# Mutating a minibinder against RNA polymerase subunit sigma-24

The binder covers a mostly helical surface of RNA polymerase subunit sigma-24 from Betaproteobacteria, where leucine, valine and isoleucine side chains lie among arginines and acidic residues.

Target sequence: MDYFHELHKRTAVRREVQRLRPAMYRVACGWCHDPSLADDLVQEAVEKALRNAGQARDPERLQGWLYSILANCLRDHYRAVHVHEDVDALGESLEDGGAGPEELCSRGQTGRQVRRAVSRLPLGQRQVLILVDLEECSYAEVGEALRIPLGTVMSRLCRARATLRAALAAGLLAERTTRLRSVK

Starting minibinder, 72 residues: MRRRRRRRRRRGSNSFFRQIVDYAADIIQDAASSGRSISPRALSKARKLINGDVASTDEAFDLLFQIVFLLF

Here is the predicted structure of the unmutated complex.
């Protein structure tokens, strides 16, 4: 292997990291619902990707490879958190326990209910949902990134979507009912 | 004038669909009015939903989720 091949490989990874970094941040935020943690995870994943650029086998599959590194970073974080924190607190710590003043006030009420519903999804469903629906990754790409069979990608996506549809329908109905009652 | 009774089943198609579309339009307008940059992906999904380019109410809900996450 010559030096110019390795240089082109590292350049390709650096370019893809720069291009994909905003999406990696959105994905991390969707997975963990903690902007500070999301920023740390993305920074760690970027550093790992640049350090391990020689392990990127296919320039056309760099996106899935980067998401796999990000998923590993999150998994490692949760393993450390499980040693020191309650498992039930993970992914549910963002729940505010009900309707707050902001939830009752504006069009943002349904948006906050959607965020809460996503945060209550099991992590595996949340990870699939965010990669497929937010970043439009193929099912095969998600399966490689998360190291799960294609059938598991499809079933987790189906369950996640059903949960979110139920939450959205309930939120929209509640918003309509709240408006009628508050006018009276 | 008698119409087919199952045309435009409204269980999740008419009333919820319009509510989904109206909500999506409102959050896009609010984001634009506040000077926030709206990603091309969010705009593309919003355009698809608002134009009615969806096969079902389920797809409309799925698009609304995606728009909300891309904005917030």

Three binder helices meet this surface. Helix 1 runs past target Arg107, Thr110 and Leu172, and helix 2 faces Asp133 through Glu136. Helix 3 lies across the target's nonpolar patch around Val114 and Leu168 and reaches Arg161 and Arg165.

All structures here are predicted, and every binding outcome is computed from them rather than measured. Each variant is made from the working design, the best one so far, and compared with it.

## 1. p.Tyr23Lys

Bottom line on p.Tyr23Lys: improved predicted binding. In binder helix 1, Tyr23 rests against target Arg107 and Thr110 and hydrogen-bonds to the Arg107 backbone. Lysine gives up Arg107, stays against Thr110 and forms a salt bridge with target Glu175. Binder Ile27 also gains contact with target Thr110, and binder Phe61 with target Leu172. The new charge pair plausibly drives the gain, and Lys23 is carried forward.

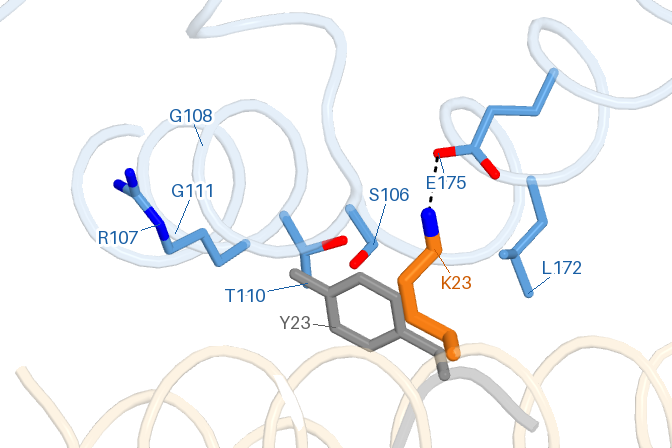
The p.Tyr23Lys site with target Arg107, Thr110, Leu172 and Glu175, showing the old side chain in gray, the new one in orange and target residues in blue. The close-ups each come from a single predicted structure, whose polar contacts are dashed; the description keeps to bonds found in a majority of the models.

## 2. p.Arg41Gln/p.Leu64Lys

Applied to the working design, p.Arg41Gln/p.Leu64Lys strongly disfavors binding in the prediction. Beforehand, Arg41 in binder helix 2 pairs with target Glu135 and hydrogen-bonds to the Leu134 backbone, while Leu64 in helix 3 grazes target Leu168. The variant cannot be placed reliably on the target, so its contacts are unknown. A charged lysine beside a nonpolar patch could be costly, but this pair cannot separate the two effects. Neither mutation is kept.

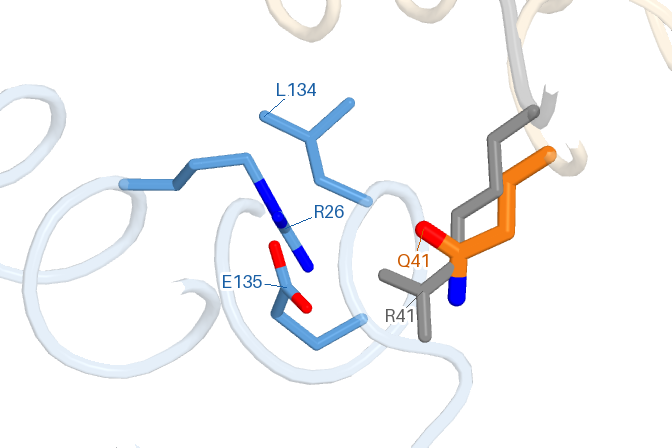
The p.Arg41Gln site with target Arg26, Leu134 and Glu135.

## 3. p.Lys45Arg

The binder with p.Lys45Arg is expected to bind the target more avidly than the working design. Lys45 in binder helix 2 makes a salt bridge with target Glu136. Arginine preserves it, lies against Glu136 and adds a hydrogen bond to the target Asp133 backbone. Its broad guanidinium group probably helps by serving two partners at once. Binder Lys23 also gains a hydrogen bond to target Thr110. Arg45 joins the working design.

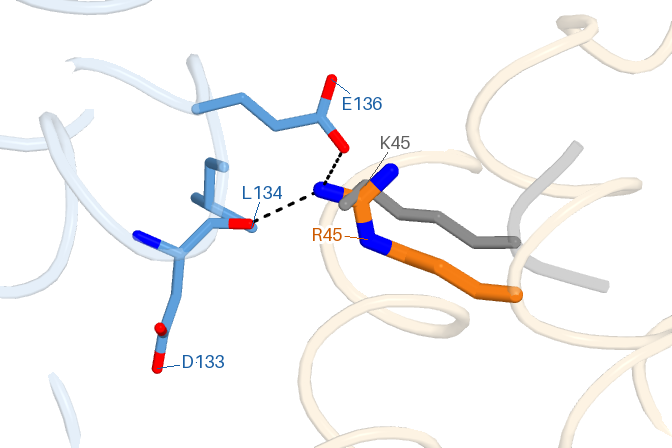
The p.Lys45Arg site with target Asp133, Leu134 and Glu136.

## 4. p.Ile27Asp

The predicted effect of p.Ile27Asp on binding is negative. Ile27 in binder helix 1 sits against target Thr110, whereas aspartate finds no lasting partner. Binder Phe16 also loses target Leu173, and binder Asp62 loses its salt bridge with target Arg161. A short, charged side chain seems a poor substitute for the nonpolar surface of isoleucine. Ile27 stays.

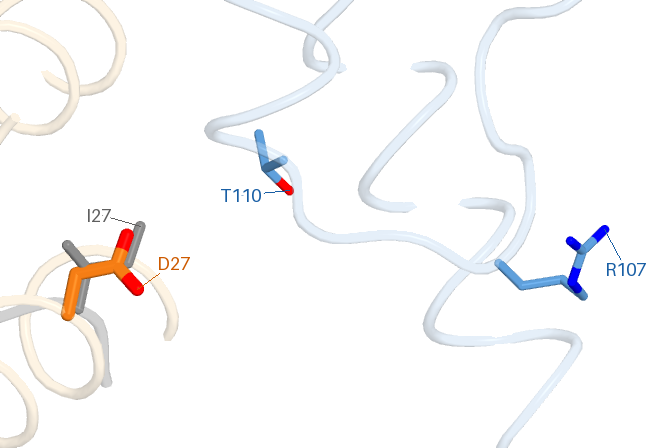
The p.Ile27Asp site with target Arg107 and Thr110.

## 5. p.Leu70Val

Bottom line on p.Leu70Val: poorer computed binding. Leu70, near the end of binder helix 3, leans on target Leu134, which the shorter valine hardly reaches. Binder Lys23 loses its hydrogen bond to target Thr110, and binder Asp62 its bridge to target Arg161. New contacts from binder Gln19 and Arg41 do not make up the difference. The reach of leucine appears useful here, and Leu70 is retained.

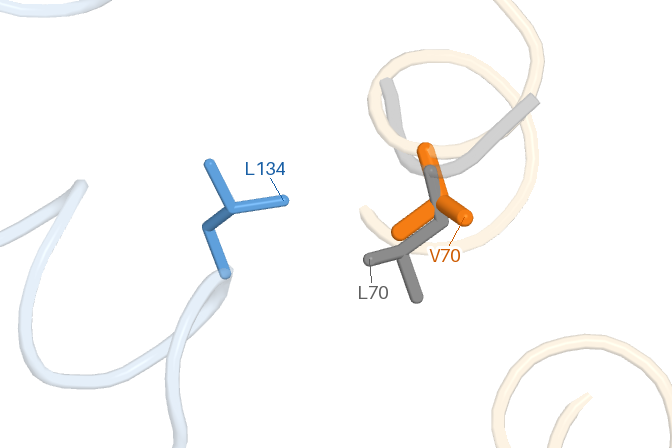
The p.Leu70Val site with target Leu134.

## 6. p.Asp62Arg/p.Val68Ile

Applied to the working design, p.Asp62Arg/p.Val68Ile heavily disfavors modelled binding. Both positions lie in binder helix 3. Asp62 bridges target Arg161 and Arg165, and arginine replaces those attractions with a positive charge close to Arg161. Val68 touches target Thr110 and Val114, while isoleucine keeps only Val114. Binder Arg45, Asp58 and Phe61 lose contacts too. Charge repulsion is the likelier cause, although neither mutation is tested alone. Both are discarded.

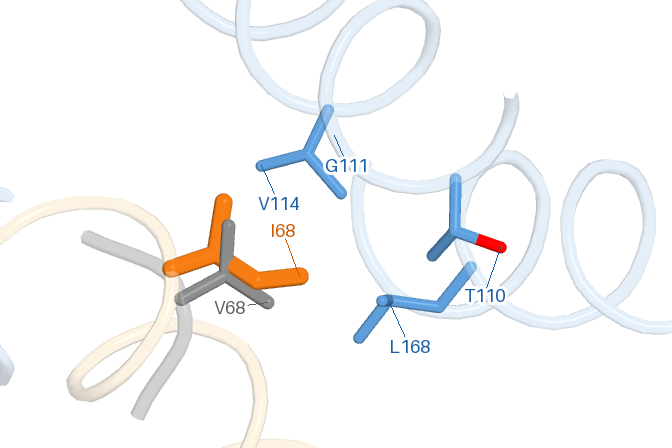
The p.Val68Ile site with target Thr110, Gly111, Val114 and Leu168.

## 7. p.Asp62Thr

The binder with p.Asp62Thr is predicted to bind far less avidly than the working design. Threonine only brushes target Arg161, and the salt bridges to both Arg161 and Arg165 disappear. Gains elsewhere, including a hydrogen bond from binder Ser15 to target Arg176, do not compensate. Since even a neutral replacement is so costly, the negative charge itself seems important beside these arginines. Asp62 stays.

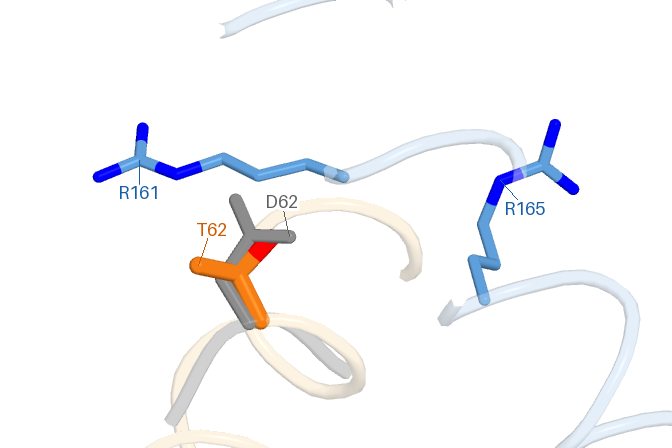
The p.Asp62Thr site with target Arg161 and Arg165.

## 8. p.Phe69Tyr/p.Phe72Gln

The computed effect of p.Phe69Tyr/p.Phe72Gln on binding is positive. In binder helix 3, Tyr69 covers the same target residues as phenylalanine: Val114, Val118, Ile130 and Leu134. At the binder's C-terminus, Phe72 simply rests on target Gly111, whereas glutamine hydrogen-bonds to the Gly111 backbone and to target Arg115, which it also lies against. Binder Phe65 gains contact with target Leu134.

The new hydrogen bonds offer a reasonable explanation, but the credit belongs to the pair. Both mutations are carried forward.

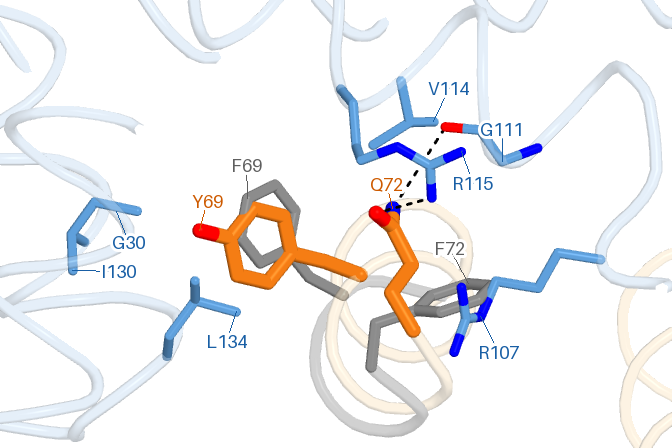
The p.Phe69Tyr/p.Phe72Gln sites with target Gly111, Val114, Arg115, Ile130 and Leu134.

## 9. p.Arg41Gln

Bottom line on p.Arg41Gln: predicted binding essentially unaffected. Binder Arg41 bonds to target Glu135 and the Leu134 backbone, but also sits against the like-charged target Arg26. Glutamine drops those bonds and only skims Arg26, so lost attraction and relieved repulsion may roughly cancel. This points to p.Leu64Lys as the main problem in variant 2, though the working design has changed since then. Arg41 remains.

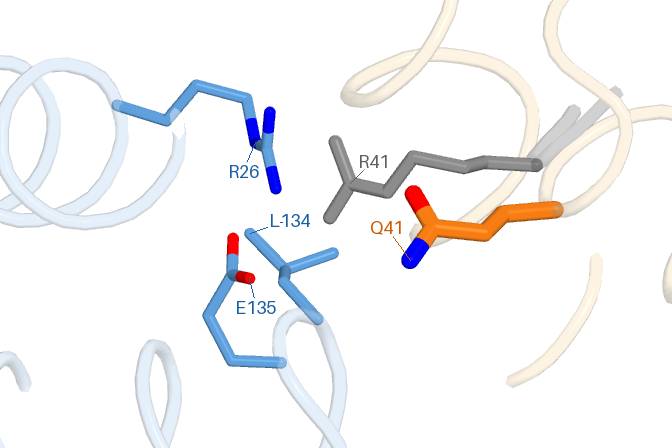
The p.Arg41Gln site beside target Arg26, Leu134 and Glu135.

## 10. p.Phe65Trp

Applied to the working design, p.Phe65Trp is about binding-neutral in the prediction. Phe65 in binder helix 3 nestles among target Val114, Val118, Leu129, Leu134 and Leu164. Tryptophan keeps most of these, trading Val118 for Asp133, while binder Lys23 loses contact with target Leu172. The patch apparently accommodates a larger aromatic ring without rewarding it. Phe65 is kept.

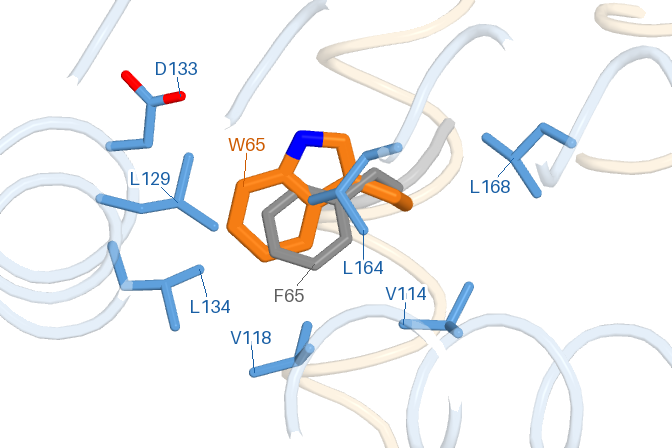
The p.Phe65Trp site with target Val114, Val118, Leu129, Asp133, Leu134 and Leu164.

## 11. p.Leu64Ile

The binder with p.Leu64Ile is expected to bind much less avidly than the working design. Binder Leu64 now sits against target Leu168, and isoleucine makes only marginal contact there. Binder Phe16 also loses target Leu172. Branching closer to the backbone may fit this helical position poorly, although such modest contact changes do not fully explain so large a drop. Leu64 stays.

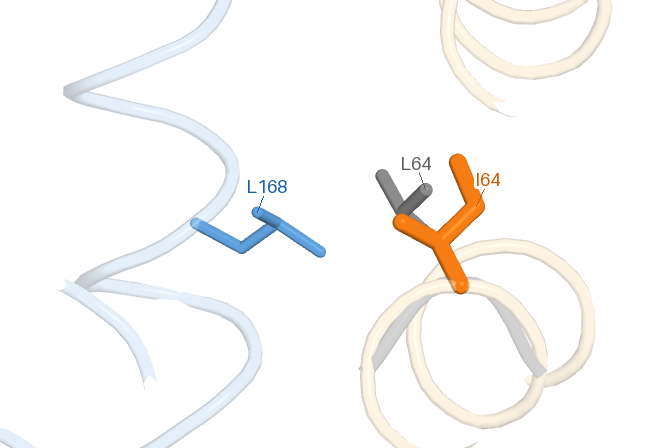
The p.Leu64Ile site with target Leu168.

## 12. p.Asp58Trp/p.Val68Leu

The modelled effect of p.Asp58Trp/p.Val68Leu on binding is negative. Asp58 in binder helix 3 forms a salt bridge with target Arg165, and tryptophan keeps the contact without the charge pairing. Binder Leu68 holds target Val114 but loses Thr110, as isoleucine does in variant 6. Binder Gln19 gains hydrogen bonds, while Lys23 and Phe65 each lose some packing. Either mutation could be responsible, and neither is adopted.

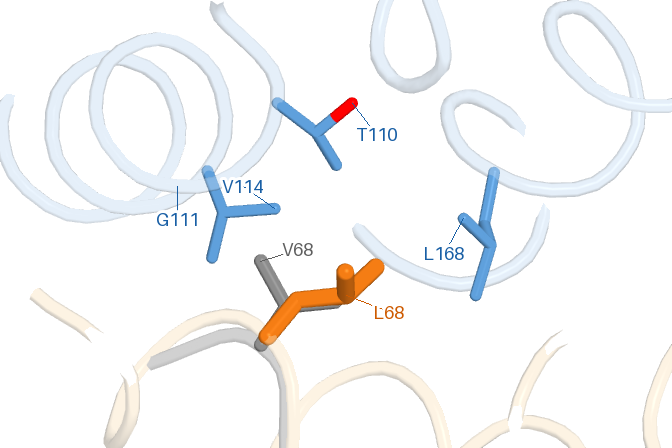
The p.Val68Leu site with target Thr110, Gly111, Val114 and Leu168.

## 13. p.Gln66Lys

Bottom line on p.Gln66Lys: poorer predicted binding. Gln66 in binder helix 3 lies against target Asp133 and Leu134. Lysine keeps Asp133 but brings a positive charge near target Arg161, which loses its salt bridge with binder Asp62. Binder Tyr69 and Leu70 also lose target Val114 and Leu134, respectively. Repulsion probably unsettles this stretch of the helix despite the nearby target aspartate. Gln66 is retained.

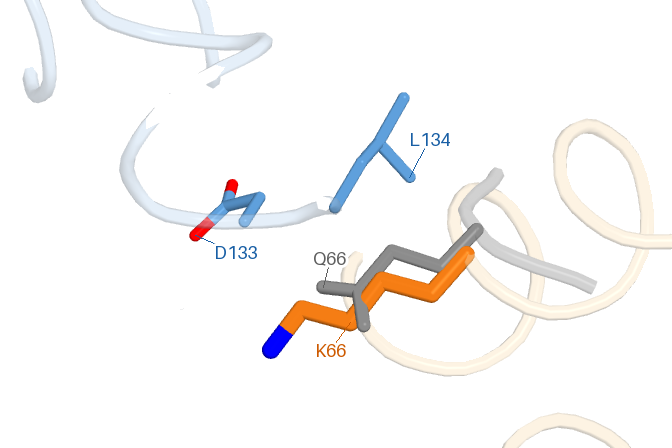
The p.Gln66Lys site with target Asp133 and Leu134.

## 14. p.Ser13Trp/p.Lys23Tyr

Applied to the working design, p.Ser13Trp/p.Lys23Tyr disfavors computed binding. Position 13 in binder helix 1 has no persistent target contact with either side chain. Tyr23 matches the lysine's contacts with target Thr110 and Leu172 but lacks the salt bridge to Glu175. Binder Phe16 also loses target Ala169 and Leu172. Together with variant 1, this suggests that the charge pair matters, though an effect of Trp13 cannot be excluded. Both mutations are dropped.

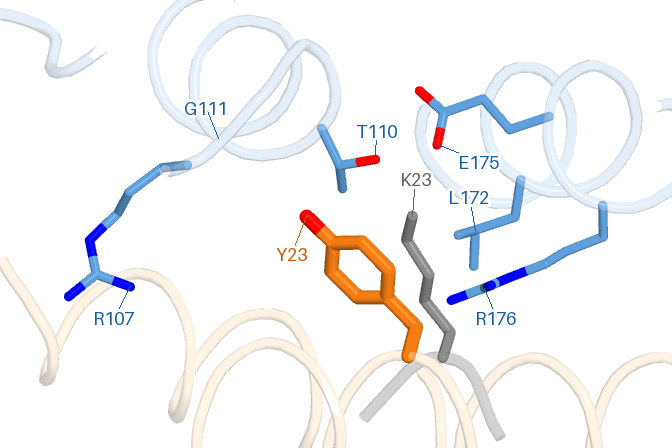
The p.Lys23Tyr site with target Arg107, Thr110, Leu172 and Glu175.

## 15. p.Tyr69Leu

The binder with p.Tyr69Leu is predicted to bind about as avidly as the working design. Leucine keeps target Val114 but gives up Val118, Ile130 and Leu134. Binder Arg41 switches its salt bridge from target Glu135 to Glu136, while binder Arg45 and Asp62 lose their bonds to target Asp133 and Arg161, respectively. The contacts do not explain why these losses cost so little, which cautions against reading much into any single one. Tyr69 remains.

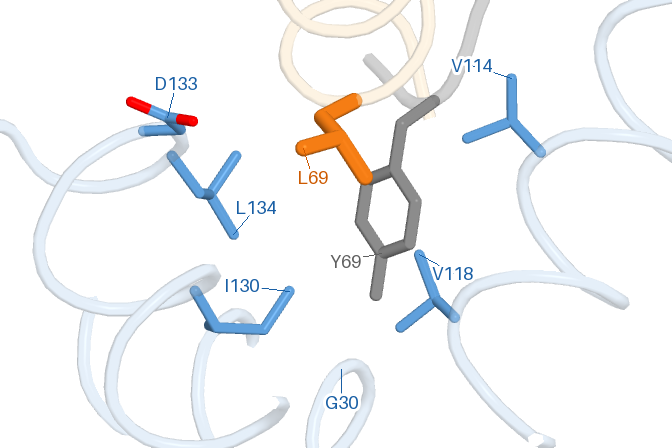
The p.Tyr69Leu site with target Val114, Val118, Ile130 and Leu134.

## 16. p.Arg9Leu

The expected effect of p.Arg9Leu on binding is roughly neutral. Position 9 lies in the binder's N-terminal loop, where neither arginine nor leucine holds a stable contact with the target. That presumably explains why such a sharp change in chemistry makes little difference. Arg9 stays.

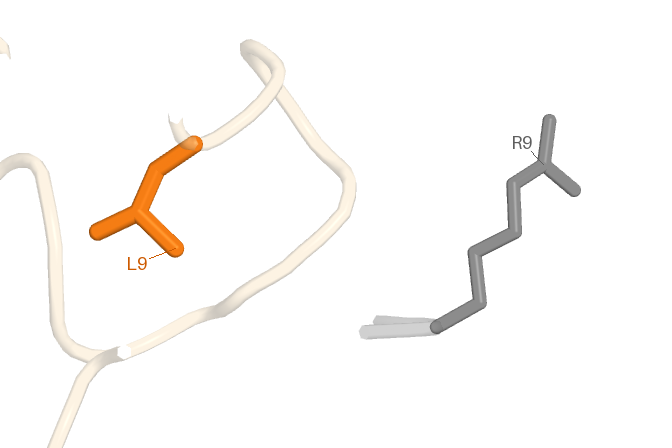
The p.Arg9Leu site, with the old binder overlaid on the new pose and no target residue near enough to draw.

## The final design

The best design overall is variant 8, which carries p.Tyr23Lys/p.Lys45Arg/p.Phe69Tyr/p.Phe72Gln. Its predicted binding is far better than that of the starting design, and its interface is modelled with confidence.

Final sequence: MRRRRRRRRRRGSNSFFRQIVDKAADIIQDAASSGRSISPRALSRARKLINGDVASTDEAFDLLFQIVYLLQ

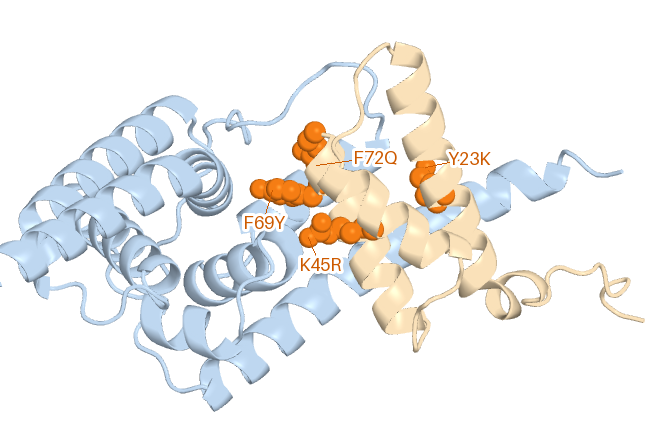
The whole final complex, with the target in pale blue, the binder in pale orange and the side chains that differ from the start as orange spheres.

## What this target wants from a binder

The predictions favor a nonpolar face on binder helix 3, laid over target Val114, Leu134 and Leu168. Shape matters at binder positions 64 and 70, where leucine does better than isoleucine and valine, respectively. Position 65 accepts phenylalanine or tryptophan, and position 69 accepts tyrosine or leucine. Valine is the cautious choice at 68, since its replacements appear only in pairs. In helix 1, nonpolar Ile27 suits target Thr110.

Around that core, the predictions favor matched charges and hydrogen bonds. Binder position 62 wants an acid facing target Arg161 and Arg165, with weaker evidence for another at 58. Lysine at 23 reaches target Glu175, and arginine at 45 engages target Glu136 and the nearby backbone. Glutamine at 72, favored together with Tyr69, bonds to target Gly111 and Arg115.

The changes to avoid, by these predictions, are removing the negative charge at binder position 62, placing a positive charge near target Arg161, putting aspartate at binder position 27, and treating similar aliphatic side chains as interchangeable at 64 and 70.